Target, a YcxB family protein from Radiobacillus deserti: MVESVNFKYVPLKRWKKEGSSHLFYVMLGMATFYISAKNEGTISMLLFITSGSLFLSGLYHAIYYFRLPDKDYVRINDAEIIIYRGSFSKKRILFSKISKAVEMDRKIVIHIGSPYYEEIIYTEWLSEADVRVLRRELFQKVPEEAIK

Starting design, a 76-residue minibinder: NEEEEEEEEEDEEEAERRRRMRQRFMQALTAILLALLVVLNLAQADENRDRNPETARASTALAVVLLVALIAELNQ

Predicted starting complex, target first:
């Protein structure tokens, strides 16, 4: 079994702020839906569809942001690093394909190939302890000529 | 083989561009829905101005709040 290390999103005020904004959009969708239910016609039908769409989209995003600290952001195993960018997006990067990895203020930039394709790990989205472990694991497994 | 390496790099670059476009679209979707709701609530208010003035006032108030929300969304 390939052993892996998982790093979760740190609880940030930003995540709560984004979740609350979308929850407010949910409430606006419900209010519009309620008022429109008292009317008939084409405009009322469009309001039902549009407010329903805002309700569903807002609810999805609110739950996503409020649950973000329970989700993995980065996973490292012996062969690859996996970066999760939301519910539907992940990027797998083989250590053998990394041409260089650079740590900057608040981020680690991973360069793949030539011309460079870049992936960024935002260290501000990880706890300080997790950043230390991530740095150790990443730079231990990246080829030495790729470390800068 | 450099041709295969270049094709892989183009595929990875294309995948990132598609991901960025999807991300931009998802962020814009909320703004589009808010804009549609503003317009539709104003239309409902006009439709109900004489027949149901309480509904017209509520729809107008909601349109104003939705417009403020839209401006805030566009400025973040």
């Amino acid at each position: 079994m390939v052993e892996s290390v998982n790093f979760k999103y740190v609880p940030l005020k930003r995540w709560k702020k984004e979740g609350s904004s979308h929850l407010f959009y949910v409430m606006l969708g419900m209010a519009t839906f309620y008022i429109s239910a008292k009317n008939e016609g084409t405009i009322s039908m469009l309001l039902f569809i549009t407010s329903g769409s805002l309700f569903l989209s807002g609810l999805y995003h609110a739950i996503y942001y409020f649950r973000l600290p329970d989700k993995d952001y980065v996973r490292i195993n012996d062969a690859e690093i996996i970066i999760y960018r939301g519910s539907f997006s992940k990027k797998r990067i083989l250590f053998s394909k990394i041409s260089k990895a650079v740590e900057m203020d608040r981020k680690i930039v991973i360069h793949i190939g030539s011309p460079y394709y870049e992936e960024i790990i935002y260290t501000e989205w990880l706890s300080e302890a997790d950043v230390r472990v991530l740095r150790r694991e990443l730079f231990q497994k990246v080829p030495e000529e790729a470390i800068k | 083989n450099e041709e295969e390496e270049e094709e892989e790099e183009e595929d990875e670059e294309e995948a990132e561009r598609r991901r960025r476009m999807r991300q931009r679209f998802m962020q814009a979707l909320t703004a589009i829905l808010l804009a549609l709701l503003v317009v539709l609530n104003l239309a409902q208010a006009d439709e109900n101005r004489d027949r149901n003035p309480e509904t017209a006032r509520a729809s107008t108030a909601l349109a104003v709040v939705l417009l403020v929300a839209l401006i805030a969304e566009l400025n973040q």

The site is a largely hydrophobic helical surface of the target. Helix 2 of the binder lays L33, L36, L37 and L40 against target residues from L46 to L54, while binder T30 and L34 rest on target Y25. From helix 3, binder L62, V65 and L66 cover the target's L28, A31, T32 and I35. The start of helix 2 lies near the target's strands and loops, where charged residues are common. All structures and outcomes described here are computational predictions, untested by experiment.

Each variant is built on and compared with the best design so far, called the parent sequence. Mutations always refer to the binder.

## Lysine at position 43

A43K, in helix 2, is predicted to impair binding. The original alanine packs against target I43, and with lysine the model finds no reliable placement for the binder. A long, charged side chain probably suits this hydrophobic contact poorly, and alanine stays.

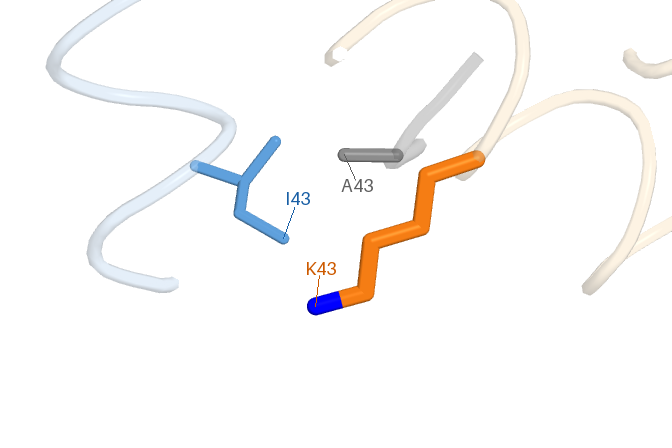
A43K beside target I43, with the variant overlaid on the parent's pose, the old side chain in gray, the new one in orange and the target in blue. These views use one predicted model apiece and draw its polar contacts as dashes; the text goes by what most predictions agree on, which may be fewer bonds.

## Positions 33 and 59

L33K/S59E is predicted to boost binding greatly. In helix 2, L33 packs on target S53 and L54. Lysine keeps the L54 contact, reaches target T50 and hydrogen bonds to S53, as suits a side chain with a hydrocarbon stem and a polar tip. In helix 3, S59 only grazes target I35, whereas the longer glutamate packs on it and hydrogen bonds to target N39.

Nearby packing also changes: binder L40 and Q44 gain target I43, for example, while binder V65 loses target L28. Either mutation or both could account for the gain, and the pair enters the parent sequence.

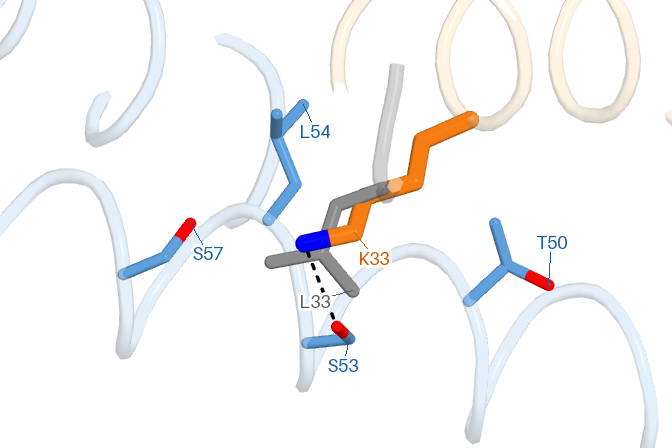
L33K with target T50, S53, L54 and S57.

## Positions 62 and 69

The helix 3 pair L62F/A69E is predicted to be very harmful. In the parent sequence, L62 packs on target A31 and T32, and A69 lies just within reach of target F24, Y25 and L28. The variant has no dependable pose. Glutamate would bring a charge to a nonpolar patch and phenylalanine would add bulk, but their effects cannot be separated here. Neither is kept.

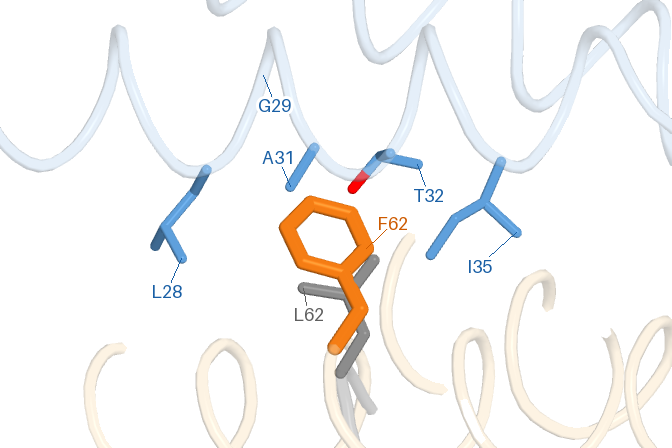
L62F overlaid on the parent's pose, with target L28, G29, A31, T32 and I35.

## Positions 19 and 69

R19K/A69D is predicted to diminish binding sharply, and it too is dropped. Binder R19, in helix 2, sits close to the like charge of target R85, and lysine preserves that charge. Aspartate at 69 again puts an acid beside target F24, Y25 and L28. No reliable complex emerges. That both variants with an acid at 69 fare so badly suggests the patch rejects negative charge, although each carries a second mutation.

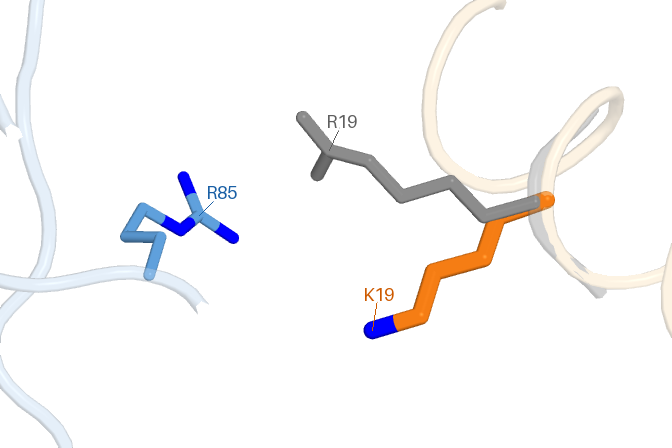
R19K overlaid on the parent's pose, next to target R85.

## Glutamate at position 62

On its own, L62E is predicted to impair binding severely. Leucine's packing on target A31 and T32 gives way to a complex that cannot be modelled with confidence. The likely cause is the cost of taking a carboxylate out of water and setting it on a mostly nonpolar helix face. The parent sequence retains leucine.

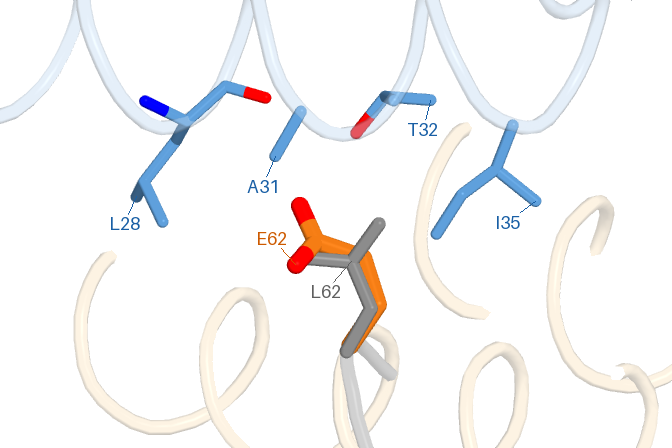
L62E overlaid on the parent's pose, among target L28, A31, T32 and I35.

## Aspartate at position 19

A large improvement in binding is predicted for R19D. Where arginine faces the positive charge of target R85, aspartate forms a salt bridge with it, and it also packs on and hydrogen bonds to target Y122. Neighbouring residues engage as well: binder E12 packs on target M104 and binder A15 on target E118, although binder D11 comes near the like charge of E118.

Turning repulsion into attraction plausibly anchors this end of helix 2 on the target's strands. R19D joins the parent sequence.

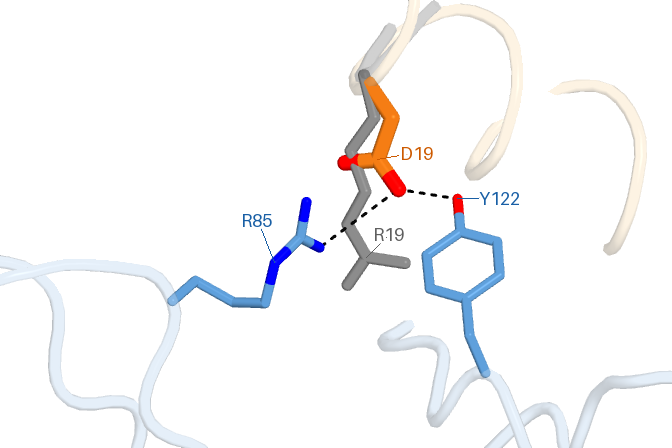
R19D with target R85 and Y122, the previous binder overlaid on the new pose.

## Valine at position 16

E16V is predicted to be harmless, with no clear gain. Binder E16, early in helix 2, packs on target K107 and forms a salt bridge with it. Valine gives up the bridge but keeps the packing and adds target I120. Either the new nonpolar contact offsets the loss or the bridge contributes little. The parent sequence is unchanged.

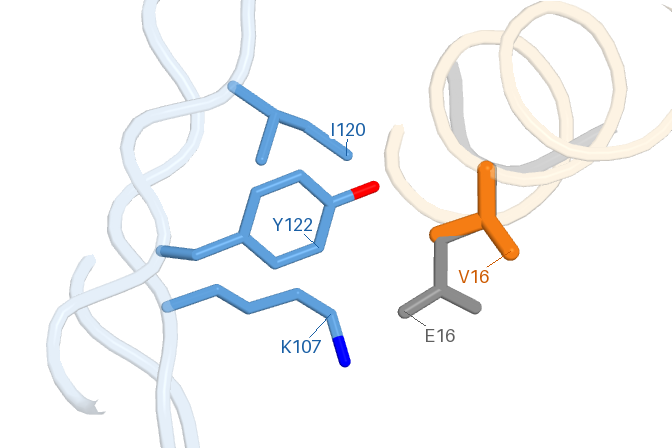
E16V with target K107, I120 and Y122.

## Leucine at position 15

The neighbouring mutation A15L is predicted to be harmful and is not retained. Alanine packs on target E118 and I120, but the larger leucine makes no consistent contact with the target. Binder E16 also loses its salt bridge to target K107, and binder E12 leaves target M104. Helix 2 seems to approach the strands so closely here that only a small side chain fits comfortably.

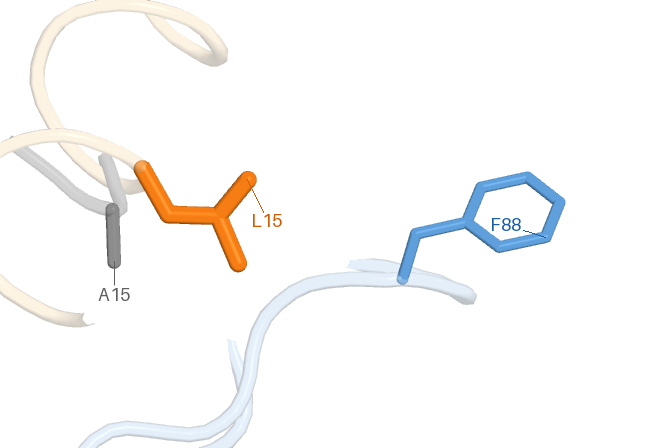
A15L with target F88, the previous binder overlaid on the new pose.

## Proline at position 16

E16P is predicted to leave binding essentially unchanged. Proline replaces the salt bridge to target K107 with packing on K107, V109 and I120, while binder E12 loses target M104. Position 16 falls in the first turn of helix 2, where proline is usually easier to accommodate than in mid-helix. As with valine, the charge appears dispensable, but nothing is gained and glutamate remains.

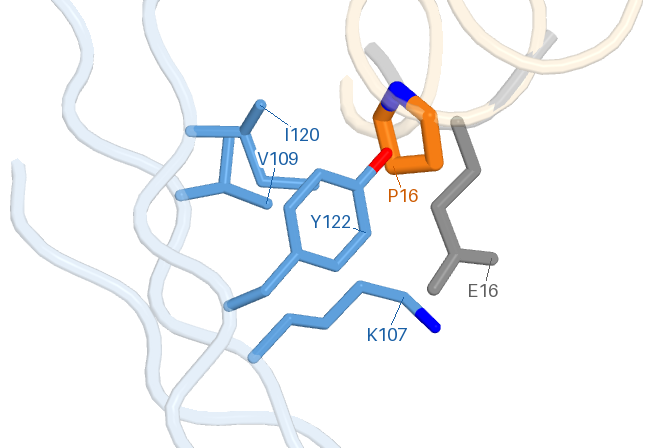
E16P with target K107, V109, I120 and Y122.

## Tyrosine at position 66

With L66Y, binding is predicted to diminish greatly. Binder L66, in helix 3, packs on target L28, and the tyrosine variant yields no trustworthy pose. A large, rigid ring with a polar hydroxyl may not fit the space that leucine occupies. The mutation is discarded.

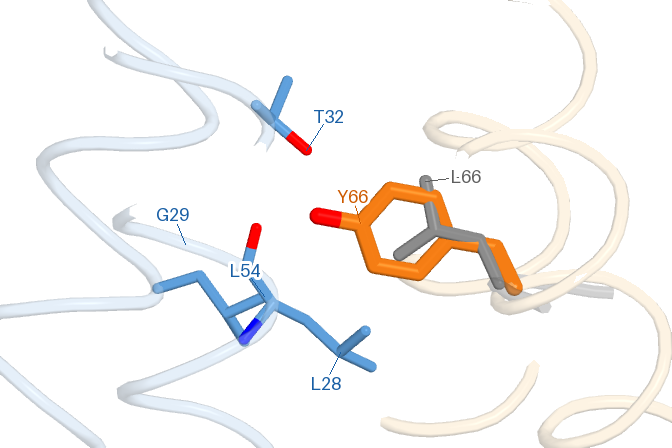
L66Y overlaid on the parent's pose, with target L28, G29, T32 and L54.

## Lysine at position 40

L40K is predicted to be highly harmful. Leucine at this helix 2 position sits among target I43, L46 and L47, and with lysine the binder has no well-defined placement. The contrast with position 33 is instructive: lysine there finds a serine hydroxyl, whereas these purely aliphatic partners offer nothing to satisfy its charge. L40 is retained.

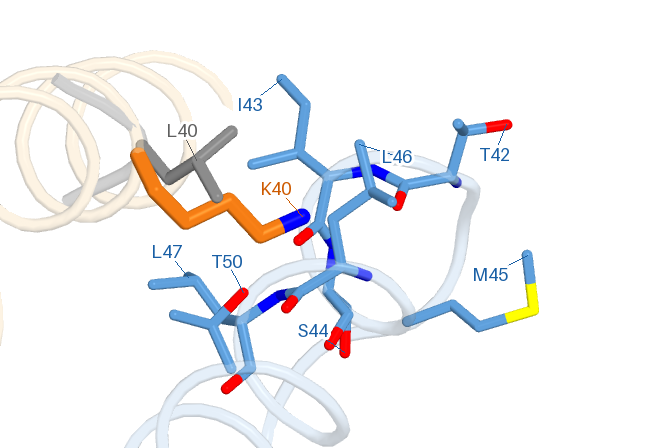
L40K overlaid on the parent's pose, with target T42, I43, S44, M45, L46, L47 and T50.

## Serine at position 19

D19S is predicted to impair binding markedly. Aspartate's salt bridge to target R85 and its contacts with target Y122 vanish, and serine holds no stable contact of its own. The pose shifts, with binder A15 leaving target E118 and binder E12 moving from target M104 to a salt bridge with target K91.

Serine avoids the repulsion that arginine brings, so the benefit of aspartate probably depends on its own attractive interactions. D19 stays.

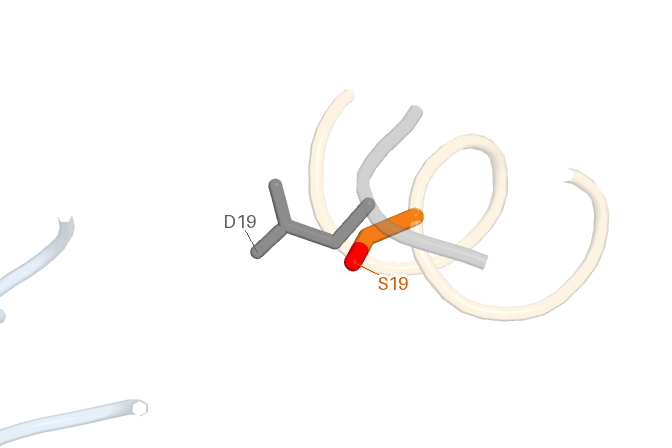
D19S, with the previous binder overlaid on the new pose and no target residue near enough to draw.

## Positions 34 and 66

For L34Q/L66F, the prediction is a steep drop in binding. In the parent sequence, L34 of helix 2 packs on target Y25 and L66 on target L28, and the variant cannot be placed reliably. Glutamine makes one hydrophobic contact polar, and phenylalanine repeats the aromatic bulk of tyrosine at the other. Either could be responsible, and both leucines are kept.

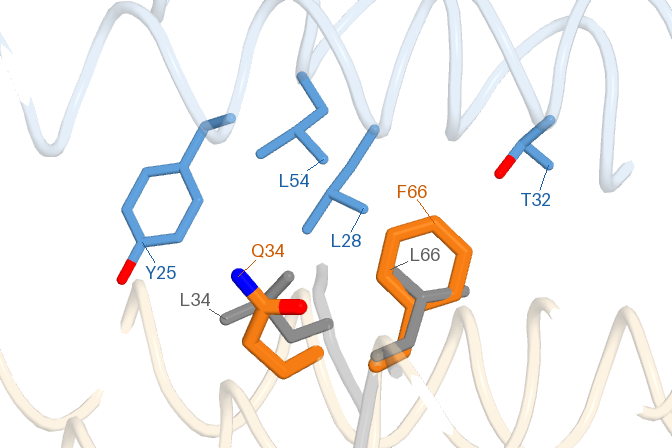
L34Q/L66F overlaid on the parent's pose, with target Y25, L28, T32 and L54.

## Threonine at position 13

E13T, in the loop before helix 2, is predicted to be helpful. Glutamate has no lasting contact with the target, whereas threonine packs on target V109. Its short, branched side chain offers a methyl group suited to valine, and removing a negative charge near target E118 may also help. E13T is carried into the parent sequence.

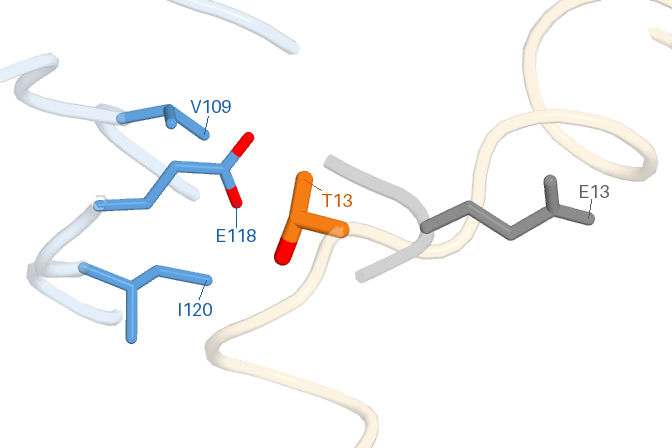
E13T with target V109, E118 and I120.

## Positions 5 and 58

E5D/A58I is predicted to be harmless but no more than that. Position 5, in helix 1, makes no persistent target contact with either acid. In helix 3, A58 only brushes target I35, and isoleucine packs against it. The added contact brings no evident benefit, for reasons the contacts do not reveal, and the pair is not adopted.

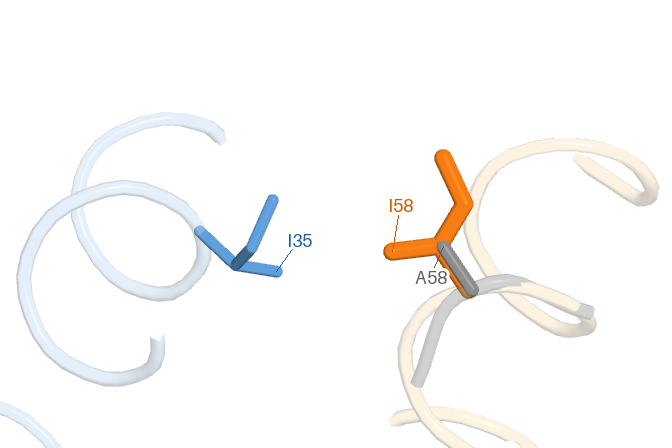
A58I beside target I35.

## Positions 62 and 66

L62F/L66A is predicted to have little effect on binding, so the parent sequence stands. Phenylalanine at 62 packs on target A31 and I35, where leucine meets A31 and T32. Alanine at 66 scarcely reaches target L28, but binder L37 now packs on that residue, and binder A43 on target I43.

Phenylalanine is therefore tolerable at 62 in this context. The smaller residue at 66 may make room for it, or the earlier loss with L62F/A69E may have come mainly from the glutamate.

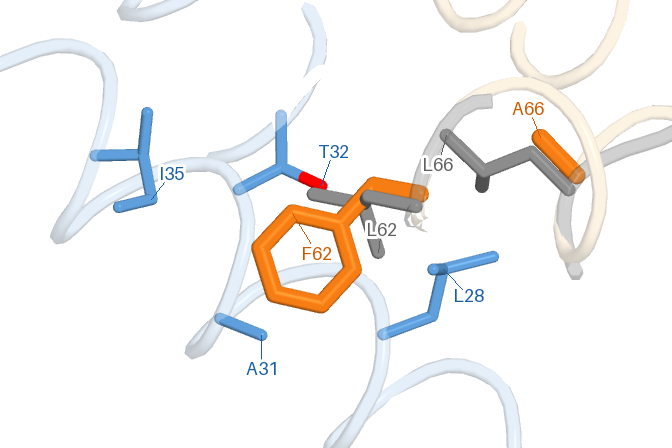
L62F/L66A with target L28, A31, T32 and I35.

## The resulting design

The best design is E13T/R19D/L33K/S59E, predicted to bind far better than the starting design, with a confidently modelled interface.

Its sequence is: NEEEEEEEEEDETEAERRDRMRQRFMQALTAIKLALLVVLNLAQADENRDRNPETARAETALAVVLLVALIAELNQ

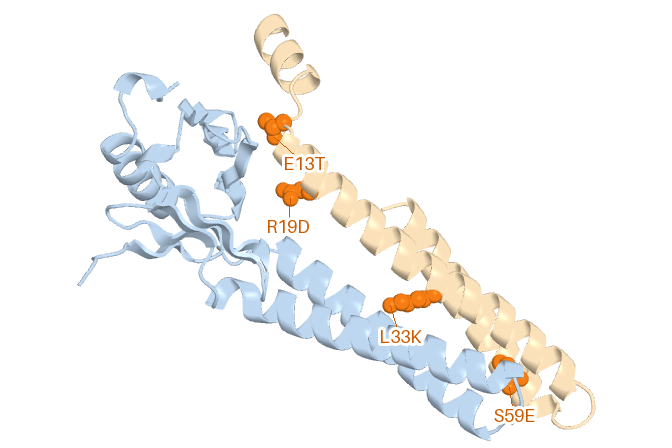
The complete complex, with the target in pale blue, the binder in pale orange and side chains that differ from the start as orange spheres.

## What the target wants from a binder

On the target's helices, the predictions favor a hydrophobic core with polar residues at its margins. Leucine at binder position 40 covers target I43, L46 and L47, a nonpolar residue at 62 meets target A31, and leucines at 34, 36 and 37 lie on target Y25, T50 and S51. K33 and E59, favored as a pair, combine packing with hydrogen bonds to target S53, S57 and N39.

On the strands, the predictions favor aspartate at binder position 19, facing target R85 and Y122, a small residue at 15, and threonine at 13 against target V109. Position 16 accepts glutamate, valine or proline.

The choices to avoid are lysine at 40 or 43, glutamate at 62, tyrosine at 66, leucine at 15, and arginine or serine at 19. Acids at 69, lysine at 19, glutamine at 34 and phenylalanine at 66 are also suspect, although they are tested only alongside other mutations.